The target is methylated-DNA--[protein]-cysteine S-methyltransferase from an uncultured Mobiluncus species, or one domain of it: MPQRREYWDSRPLSTPLGWMYLAASEQGLTRCVLDENPTKTHAPGDSLHTNSAHQAPELNGRIATECPIPGMPTAARNLCNLTRSQLEEYFAGTRRSFRIPLDLSGSEFRRRIWQTCAAISYGHTRTYSQLAVEAGSPGAARAVGQAMHSNPVVIIVPCHRVVAARGLGGYGPGIEIKQWLLDWERQHGR

The starting binder is a nanobody (VHH) of 118 residues: EVQLLESGGGEVQPGGSLRLSCAASGFTIYFYRMHWYRQAPGKQREWVSTINVFGRTSYAESVKGRFTISRDNAKNTLYLQMSSLRAEDTAVYYCARSYGSDRPPDVWGQGTLVTVKP

Backbone model:
């Protein structure tokens, strides 16, 4: 199994959905995750980092203790900077697709599913069954769902756009976040 | 044009209650963090309460237990229910919108005066 070095960017990205954190290798983005506990609501501008300079440390634990700021290769830093810029545009309502090299680790099946998912257009959805067919694995809707749950780069691989035949289905970061993303894209896709 | 318009201020006796409303236009409050601030005469504007995009709320210590922030997304309106009012709550109350967790508000209302009589 080839080992790729991934480097966590220790700088949180502030979004309406809370803090996001990125990791990249020298070849591409490897992680894009949302802080699962975005409950800190202070006076805006009150604390550039007063309370929650430490909220970032609790995301996956690894960010708090193992995210080296010094020593990140220039290529990985540039990928994180590119990703931060495009996410800021997404949350401003001005970006509808991402142009970020990805370096995703997973089974051949999972990588194929993530690649097929990445092709779902802004403001559109697919069911798990539809995505399975488009990925060349008809009848694999349950396995597609598992691949969506394991999505390493949320929003950029838009698993929020993959829904059940009735209702939203699941979403790793939480169903409220899935609903927000779909509503956001519907409003800004017109 | 993006606007916030507060209403519901007025005079009230100590221990009384008021409900403030903030109607938003030009944007959908569902997508943003929404806030109440207040400014007493001669003082700096101070934060009162916030509701985030998931409906979770927080309050300044001075109002906790007495004030409740809420929103009605269908009416695109933010509320502040104030009870057990005290003279120190006398202020102009402002609603505000912010984009991110630690960013200052980018949209402010004109304010509505609340006077709690001595």
């Amino acid at each position: 199994m080839p080992q790729r070095r991934e480097y966590w960017d220790s700088r949180p990205l502030s979004t309406p959905l809370g803090w996001m954190y990125l990791a990249a290798s020298e070849q591409g983005l490897t992680r894009c995750v949302l802080d699962e506990n975005p409950t800190k609501t202070h006076a805006p501008g009150d604390s550039l980092h007063t309370n929650s300079a430490h909220q970032a440390p609790e995301l996956n634990g690894r960010i708090a203790t193992e995210c080296p700021i010094p020593g990140m290769p220039t290529a990985a830093r540039n990928l994180c900077n590119l990703t931060r810029s495009q996410l800021e545009e997404y949350f401003a309502g001005t970006r509808r697709s991402f142009r970020i090299p990805l370096d995703l680790s997973g089974s051949e099946f999972r990588r194929r599913i993530w690649q097929t998912c990445a092709a779902i257009s802004y403001g559109h959805t697919r069911t798990y069954s539809q995505l399975a067919v488009e990925a060349g694995s008809p009848g694999a809707a349950r396995a597609v769902g598992q691949a969506m749950h394991s999505n390493p780069v949320v929003i950029i691989v838009p698993c929020h756009r993959v829904v059940a035949a009735r209702g939203l289905g699941g979403y790793g970061p939480g169903i409220e976040i899935k609903q927000w993303l779909l509503d956001w894209e519907r409003q800004h896709g017109r | 044009e993006v606007q916030l318009l507060e209403s519901g201020g007025g005079e009230v006796q100590p221990g009384g209650s008021l409900r403030l409303s903030c109607a938003a236009s030009g944007f959908t409050i569902y997508f943003y963090r929404m806030h109440w601030y207040r400014q007493a005469p001669g003082k700096q504007r101070e934060w009162v309460s916030t509701i985030n995009v998931f409906g979770r709320t927080s309050y300044a210590e001075s109002v906790k237990g007495r004030f409740t922030i809420s929103r009605d997304n269908a009416k695109n309106t933010l509320y502040l229910q104030m009870s057990s009012l005290r003279a120190e709550d006398t202020a102009v109350y402002y609603c505000a919108r912010s984009y991110g967790s630690d960013r200052p508000p980018d949209v402010w209302g004109q304010g509505t005066l609340v006077t709690v009589k001595p």

The site has a helical part, which includes target E176, I177, W180, D183, W184 and Q187, and two loop stretches, target S14 to W19 and T39 to G45. At the start, the binder's CDR1 loop lies mainly against the helix, CDR2 spans the helix and loops, and CDR3 mostly meets the loops. Numbering is sequential along each chain and follows no antibody scheme.

Every structure and binding effect here is computed, and none is measured. Each step makes one or two substitutions in the parent, the best design so far.

## Step 1: F31Y

Q: Binder F31, in CDR1, rests against target W180, D183, W184 and Q187. What does adding a hydroxyl with F31Y do?

A: The predicted effect is negative, and the parent stays. The variant has no reliably modelled binding position, so its contacts cannot be read. The hydroxyl may lack room or a hydrogen-bond partner beside the two tryptophans.

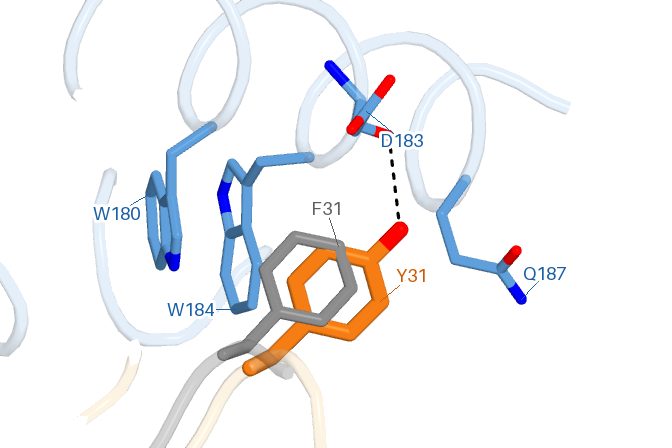
Binder F31Y with target W180, D183, W184 and Q187, showing the old side chain in gray, the new one in orange and target residues in blue. Only one of the repeated predictions is pictured each time, with dashes for its possible hydrogen bonds; the text goes by what most predictions agree on, which may be fewer bonds.

## Step 2: F31K

Q: F31K offers the same four target residues a flexible, positively charged side chain. How does it compare with phenylalanine?

A: This substitution also has a negative predicted effect and is dropped. Again the binder cannot be placed with confidence. Lysine could in principle pair with target D183, but both results suggest that this patch prefers a wholly nonpolar ring.

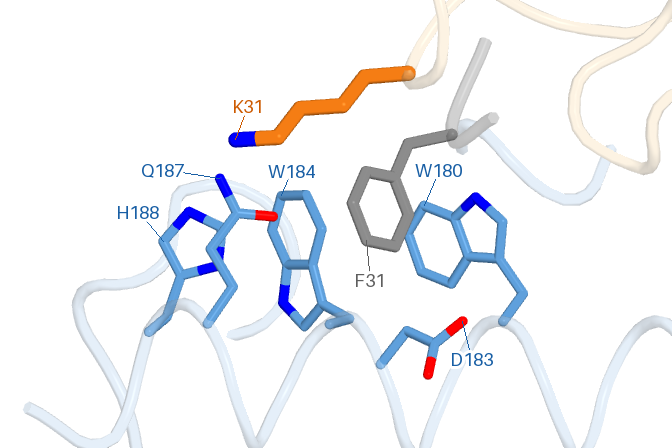
Binder F31K with target W180, D183, W184, Q187 and H188.

## Step 3: D102G

Q: Binder D102, in CDR3, lies against target W19. What follows when D102G removes its side chain?

A: The predicted effect is positive, and D102G joins the parent. G102 only brushes target W19, G45 and D46, so added packing is an unlikely cause. Removing a negative charge near D46 may help, as may glycine's wider range of backbone angles. The gain comes despite binder Y30 losing contact with target W180.

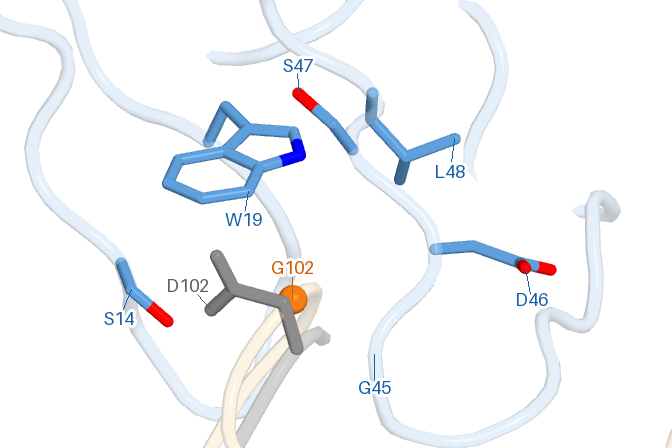
Binder D102G with target S14, W19, G45, D46, S47 and L48.

## Step 4: R56N/T57E

Q: In the parent's CDR2, R56 touches target T39 and forms a salt bridge with target E176, while T57 grazes target T41. What does R56N/T57E do?

A: The pair is set aside, as its predicted effect is negative. N56 hydrogen-bonds to the backbone of target T39, but the salt bridge is gone and E57 finds no lasting partner. Making this loop more negative near target E176 is a plausible cost, though the two substitutions cannot be separated.

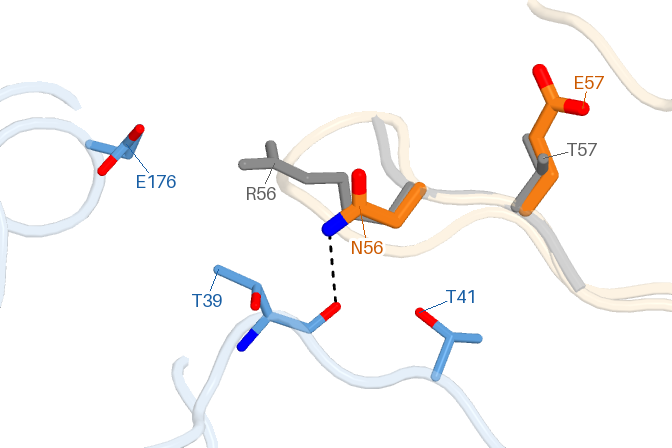
Binder R56N/T57E with target T39, T41 and E176.

## Step 5: R56T/R103T

Q: R56T/R103T replaces two binder arginines: R56, which contacts target T39 and E176, and R103 in CDR3, which leans on target S14. How do two threonines fare?

A: Their predicted effect is negative, so both arginines remain. T56 hydrogen-bonds to the backbone of target P38 and touches target T41, while T103 meets target S14 and W19. New backbone hydrogen bonds appear elsewhere, but the E176 salt bridge goes, as do the contacts of binder S58 with target T41 and binder Y99 with target F91. Binder S101 also loses its hydrogen bond to target S14. These losses may outweigh the gains.

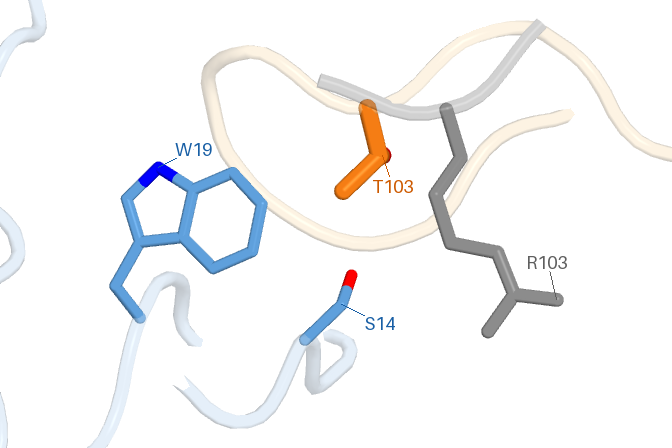
Binder R103T with target S14 and W19.

## Step 6: S101V

Q: Binder S101, in CDR3, touches target W19 and hydrogen-bonds through its backbone to target S14. What comes of S101V, which makes it branched and nonpolar?

A: A positive predicted effect carries S101V into the parent. V101 keeps the bond to target S14, nestles against S14, G18 and W19, and adds a backbone-to-backbone hydrogen bond with target T15. Valine probably covers this surface better, and its preference for an extended backbone may help the two chains pair.

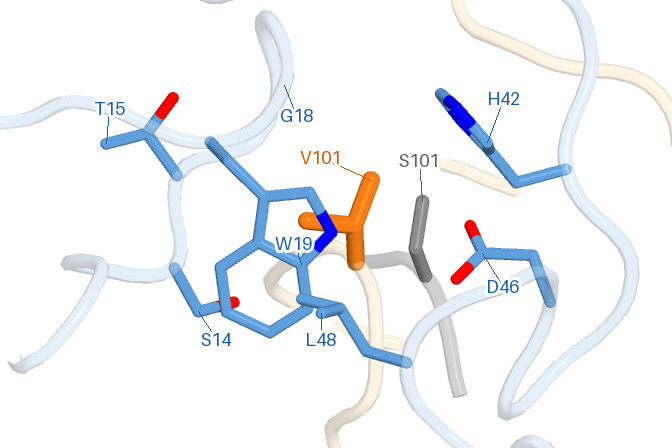
Binder S101V with target S14, T15, G18, W19, H42, D46 and L48.

## Step 7: H35Y

Q: Binder H35, in CDR1, sits against target P44. Does the larger ring of H35Y make a difference?

A: The predicted effect is about neutral, and H35 is retained. Y35 touches the same proline, and binder T50 gains a contact with target T41. Either flat ring seems to give P44 an adequate surface.

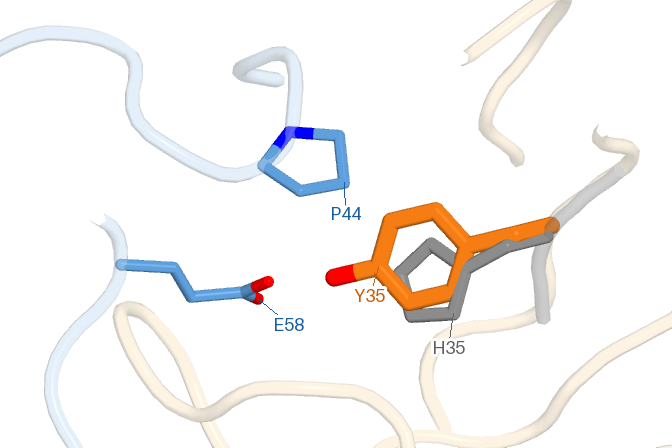
Binder H35Y with target P44 and E58.

## Step 8: F31T/R56N

Q: Binder F31 contacts target W180, D183, W184 and Q187. Binder R56 pairs with target E176 and now hydrogen-bonds through its backbone to target T41. What happens when F31T/R56N makes both small and polar?

A: The predicted effect is strongly negative, and neither substitution is kept. No dependable arrangement of the complex emerges. Removing the ring and the charge together probably weakens two holds on the target helix, in line with the earlier steps at these positions.

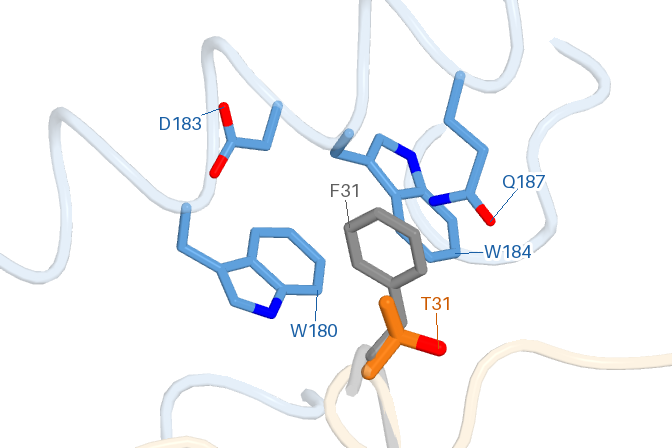
Binder F31T with target W180, D183, W184 and Q187.

## Step 9: V101W/R103F

Q: Binder V101 engages target S14, T15, G18 and W19, and binder R103 touches S14. What results from putting two aromatic rings into CDR3 with V101W/R103F?

A: The parent stays, because the predicted effect is large and negative. The modelled complex is too uncertain to show contacts. Tryptophan may be too bulky where the backbones meet, and losing the arginine may also matter.

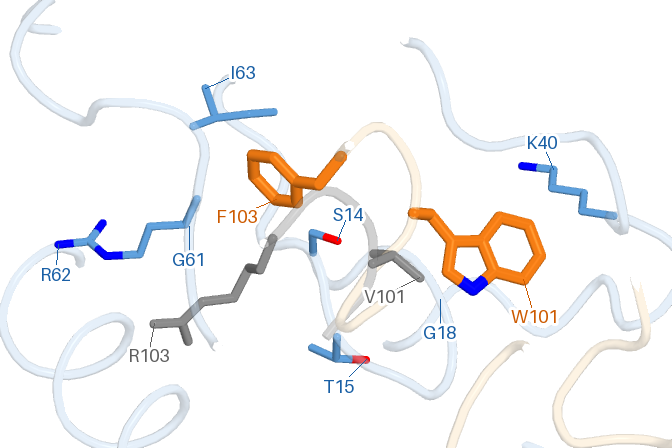
Binder V101W/R103F with target S14, T15, G18, K40, G61, R62 and I63.

## Step 10: S58T

Q: Binder S58, in CDR2, makes only glancing contact with target T41 and A43. What is the extra methyl group of S58T worth?

A: There is essentially no predicted effect, so S58 remains. T58 sits more firmly against target T41, but this added contact appears to contribute little.

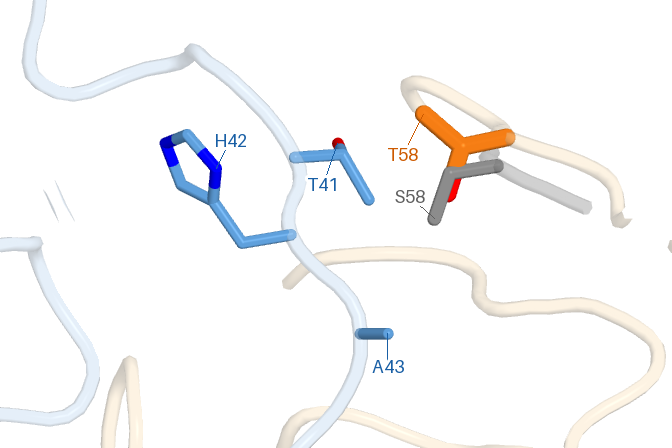
Binder S58T with target T41, H42 and A43.

## Step 11: Y30I

Q: Binder Y30, in CDR1, lies against target D183 and hydrogen-bonds to it. How does the aliphatic side chain of Y30I do here?

A: Its predicted effect is negative, and tyrosine stays. I30 only skims target W180 and loses both interactions with D183. The acidic side chain probably favors tyrosine's reach and hydrogen-bond donor, which isoleucine lacks.

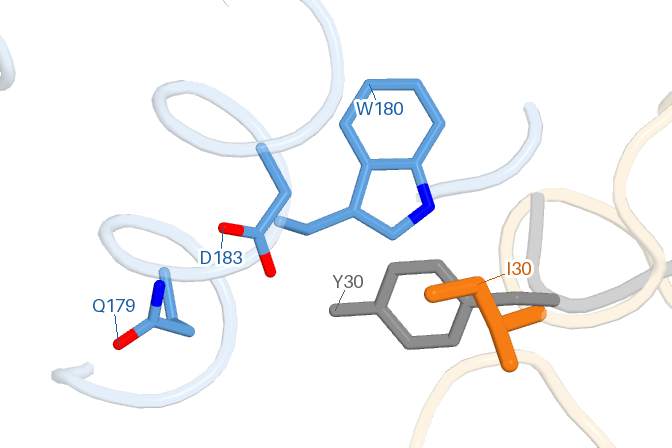
Binder Y30I with target Q179, W180 and D183.

## Step 12: F54L/T57L

Q: In CDR2, binder F54 contacts target L17, T39, E176 and I177, while binder T57 just reaches target T41. What do the two leucines of F54L/T57L change?

A: On balance the predicted effect is neutral, leaving the parent unchanged. The binder shifts, with L54 against target L48, E176 and I177 and L57 making no consistent contact. Binder R33 trades a hydrogen bond to the backbone of target H42 for a salt bridge with target D46, and binder V53 reaches target L17. Meanwhile binder H35 leaves target P44, and binder R56 loses its salt bridge. These exchanges seem to cancel.

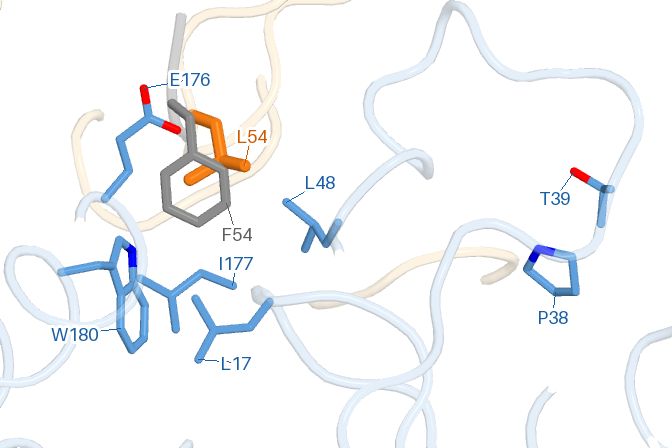
Binder F54L with target L17, P38, T39, L48, E176, I177 and W180.

## Step 13: V53Y/V101S

Q: Binder V53, in CDR2, touches target P16 and W180, and binder V101 lies along target S14, T15, G18 and W19. What does V53Y/V101S do?

A: This pair has a strongly negative predicted effect and is discarded. Y53 contacts target L17 and W180, while S101 touches target G18 and W19 without either of valine's backbone hydrogen bonds. Binder R33, W47 and F54 lose contacts with target H42, P44 and L17, respectively. Undoing step 6 likely explains part of the drop, and tyrosine's bulk may add to it.

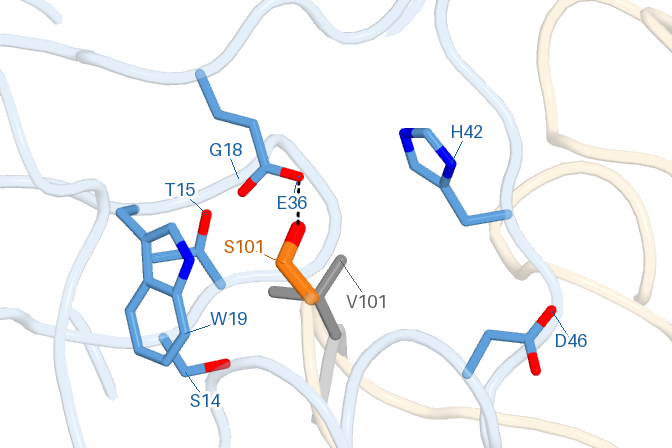
Binder V101S with target S14, T15, G18, W19, E36, H42 and D46.

## Step 14: R33Y/V53P

Q: Binder R33, in CDR1, hydrogen-bonds to the backbone of target H42, and binder V53 touches target P16 and W180. How does R33Y/V53P compare?

A: The predicted effect is positive, and both substitutions enter the parent. Y33 lies against target P16, while P53 only lightly meets P16 and W180. Target W180 gains a contact with binder F54 and a hydrogen bond to the backbone of binder F31, and binder T50 meets target T41. Aromatic rings pair well with proline, and a compact, rigid P53 may let its neighbors close in, but neither substitution can take sole credit.

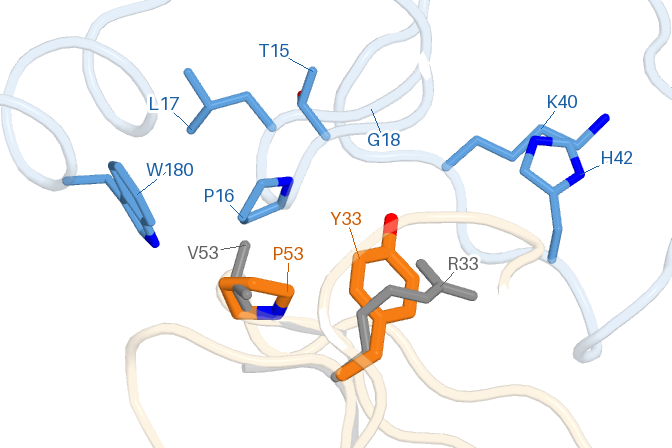
Binder R33Y/V53P with target T15, P16, L17, G18, K40, H42 and W180.

## Step 15: P53Y

Q: Binder P53 has only slight contact with target P16 and W180. What happens when P53Y puts a large ring there?

A: The predicted effect is sharply negative, so proline stays. Y53 reaches target L17, I177 and W180, but its neighbors lose out. The hydrogen bonds from binder Y30 to target D183 and from binder F31 to target W180 disappear, and binder F54 leaves L17. The ring probably acts as a wedge.

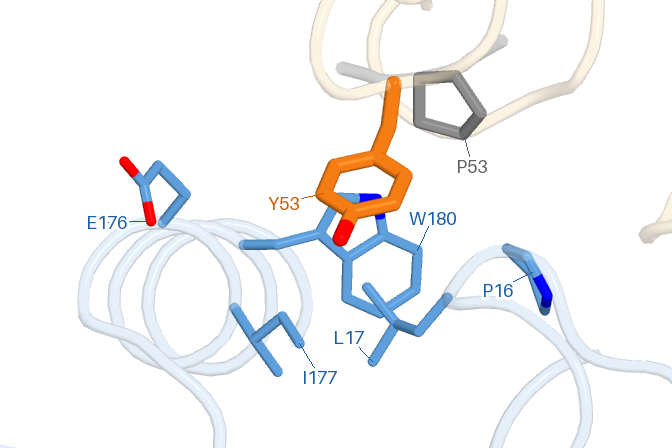
Binder P53Y with target P16, L17, E176, I177 and W180.

## Step 16: P53L

Q: P53L puts a medium-sized aliphatic side chain where proline grazes target P16 and W180. How does leucine fare?

A: It too has a large negative predicted effect and is not kept. L53 contacts both residues, yet target W180 loses its hydrogen bond to binder F31 and its contact with binder F54. A backbone hydrogen bond between binder G102 and target G45 also goes. Extra bulk, the loss of proline's constraint on the loop, or both may be responsible.

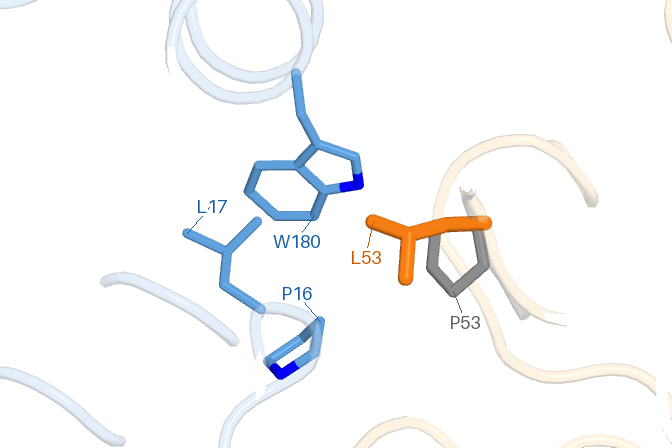
Binder P53L with target P16, L17 and W180.

## The final design

The best design is the parent from step 14, which carries R33Y/V53P/S101V/D102G. Relative to the start, the predicted effect is strongly positive, and the interface is modelled with confidence.

Its sequence is: EVQLLESGGGEVQPGGSLRLSCAASGFTIYFYYMHWYRQAPGKQREWVSTINPFGRTSYAESVKGRFTISRDNAKNTLYLQMSSLRAEDTAVYYCARSYGVGRPPDVWGQGTLVTVKP

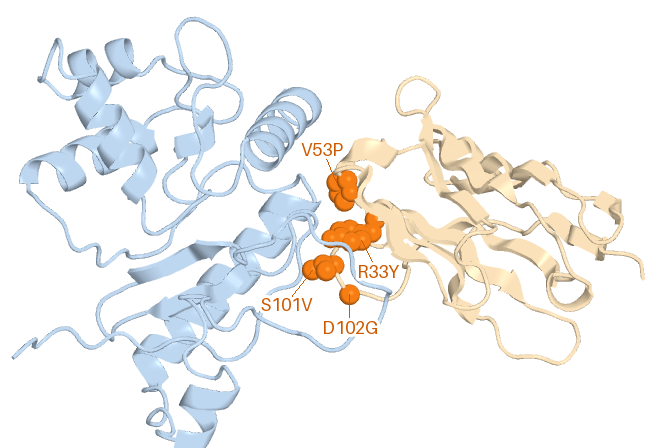
The whole final complex, with the target pale blue, the binder pale orange and the side chains that differ from the start as orange spheres.

On the target helix, the predictions favor a nonpolar ring at binder position 31 against target W180 and W184, and a tyrosine at 30 to hydrogen-bond with target D183. They also favor a hydrophobic residue at 54 near target I177. Arginine at 56, which pairs with target E176, appears useful, though it is replaced only alongside other substitutions.

On the target loops, they favor binder Y33 against target P16 together with a compact P53. In CDR3 they favor valine at 101 and glycine at 102, whose backbones pair with target T15 and G45. Binder R103 ends up hydrogen-bonded to target S14 and salt-bridged to target E88. Binder positions 35 and 58 tolerate the modest changes tried.

The predictions argue against polar groups at binder position 31, tyrosine or leucine at 53, and paired aromatics at 101 and 103. They favor side chains that leave the surrounding hydrogen bonds intact over larger ones that gain contact at their neighbors' expense.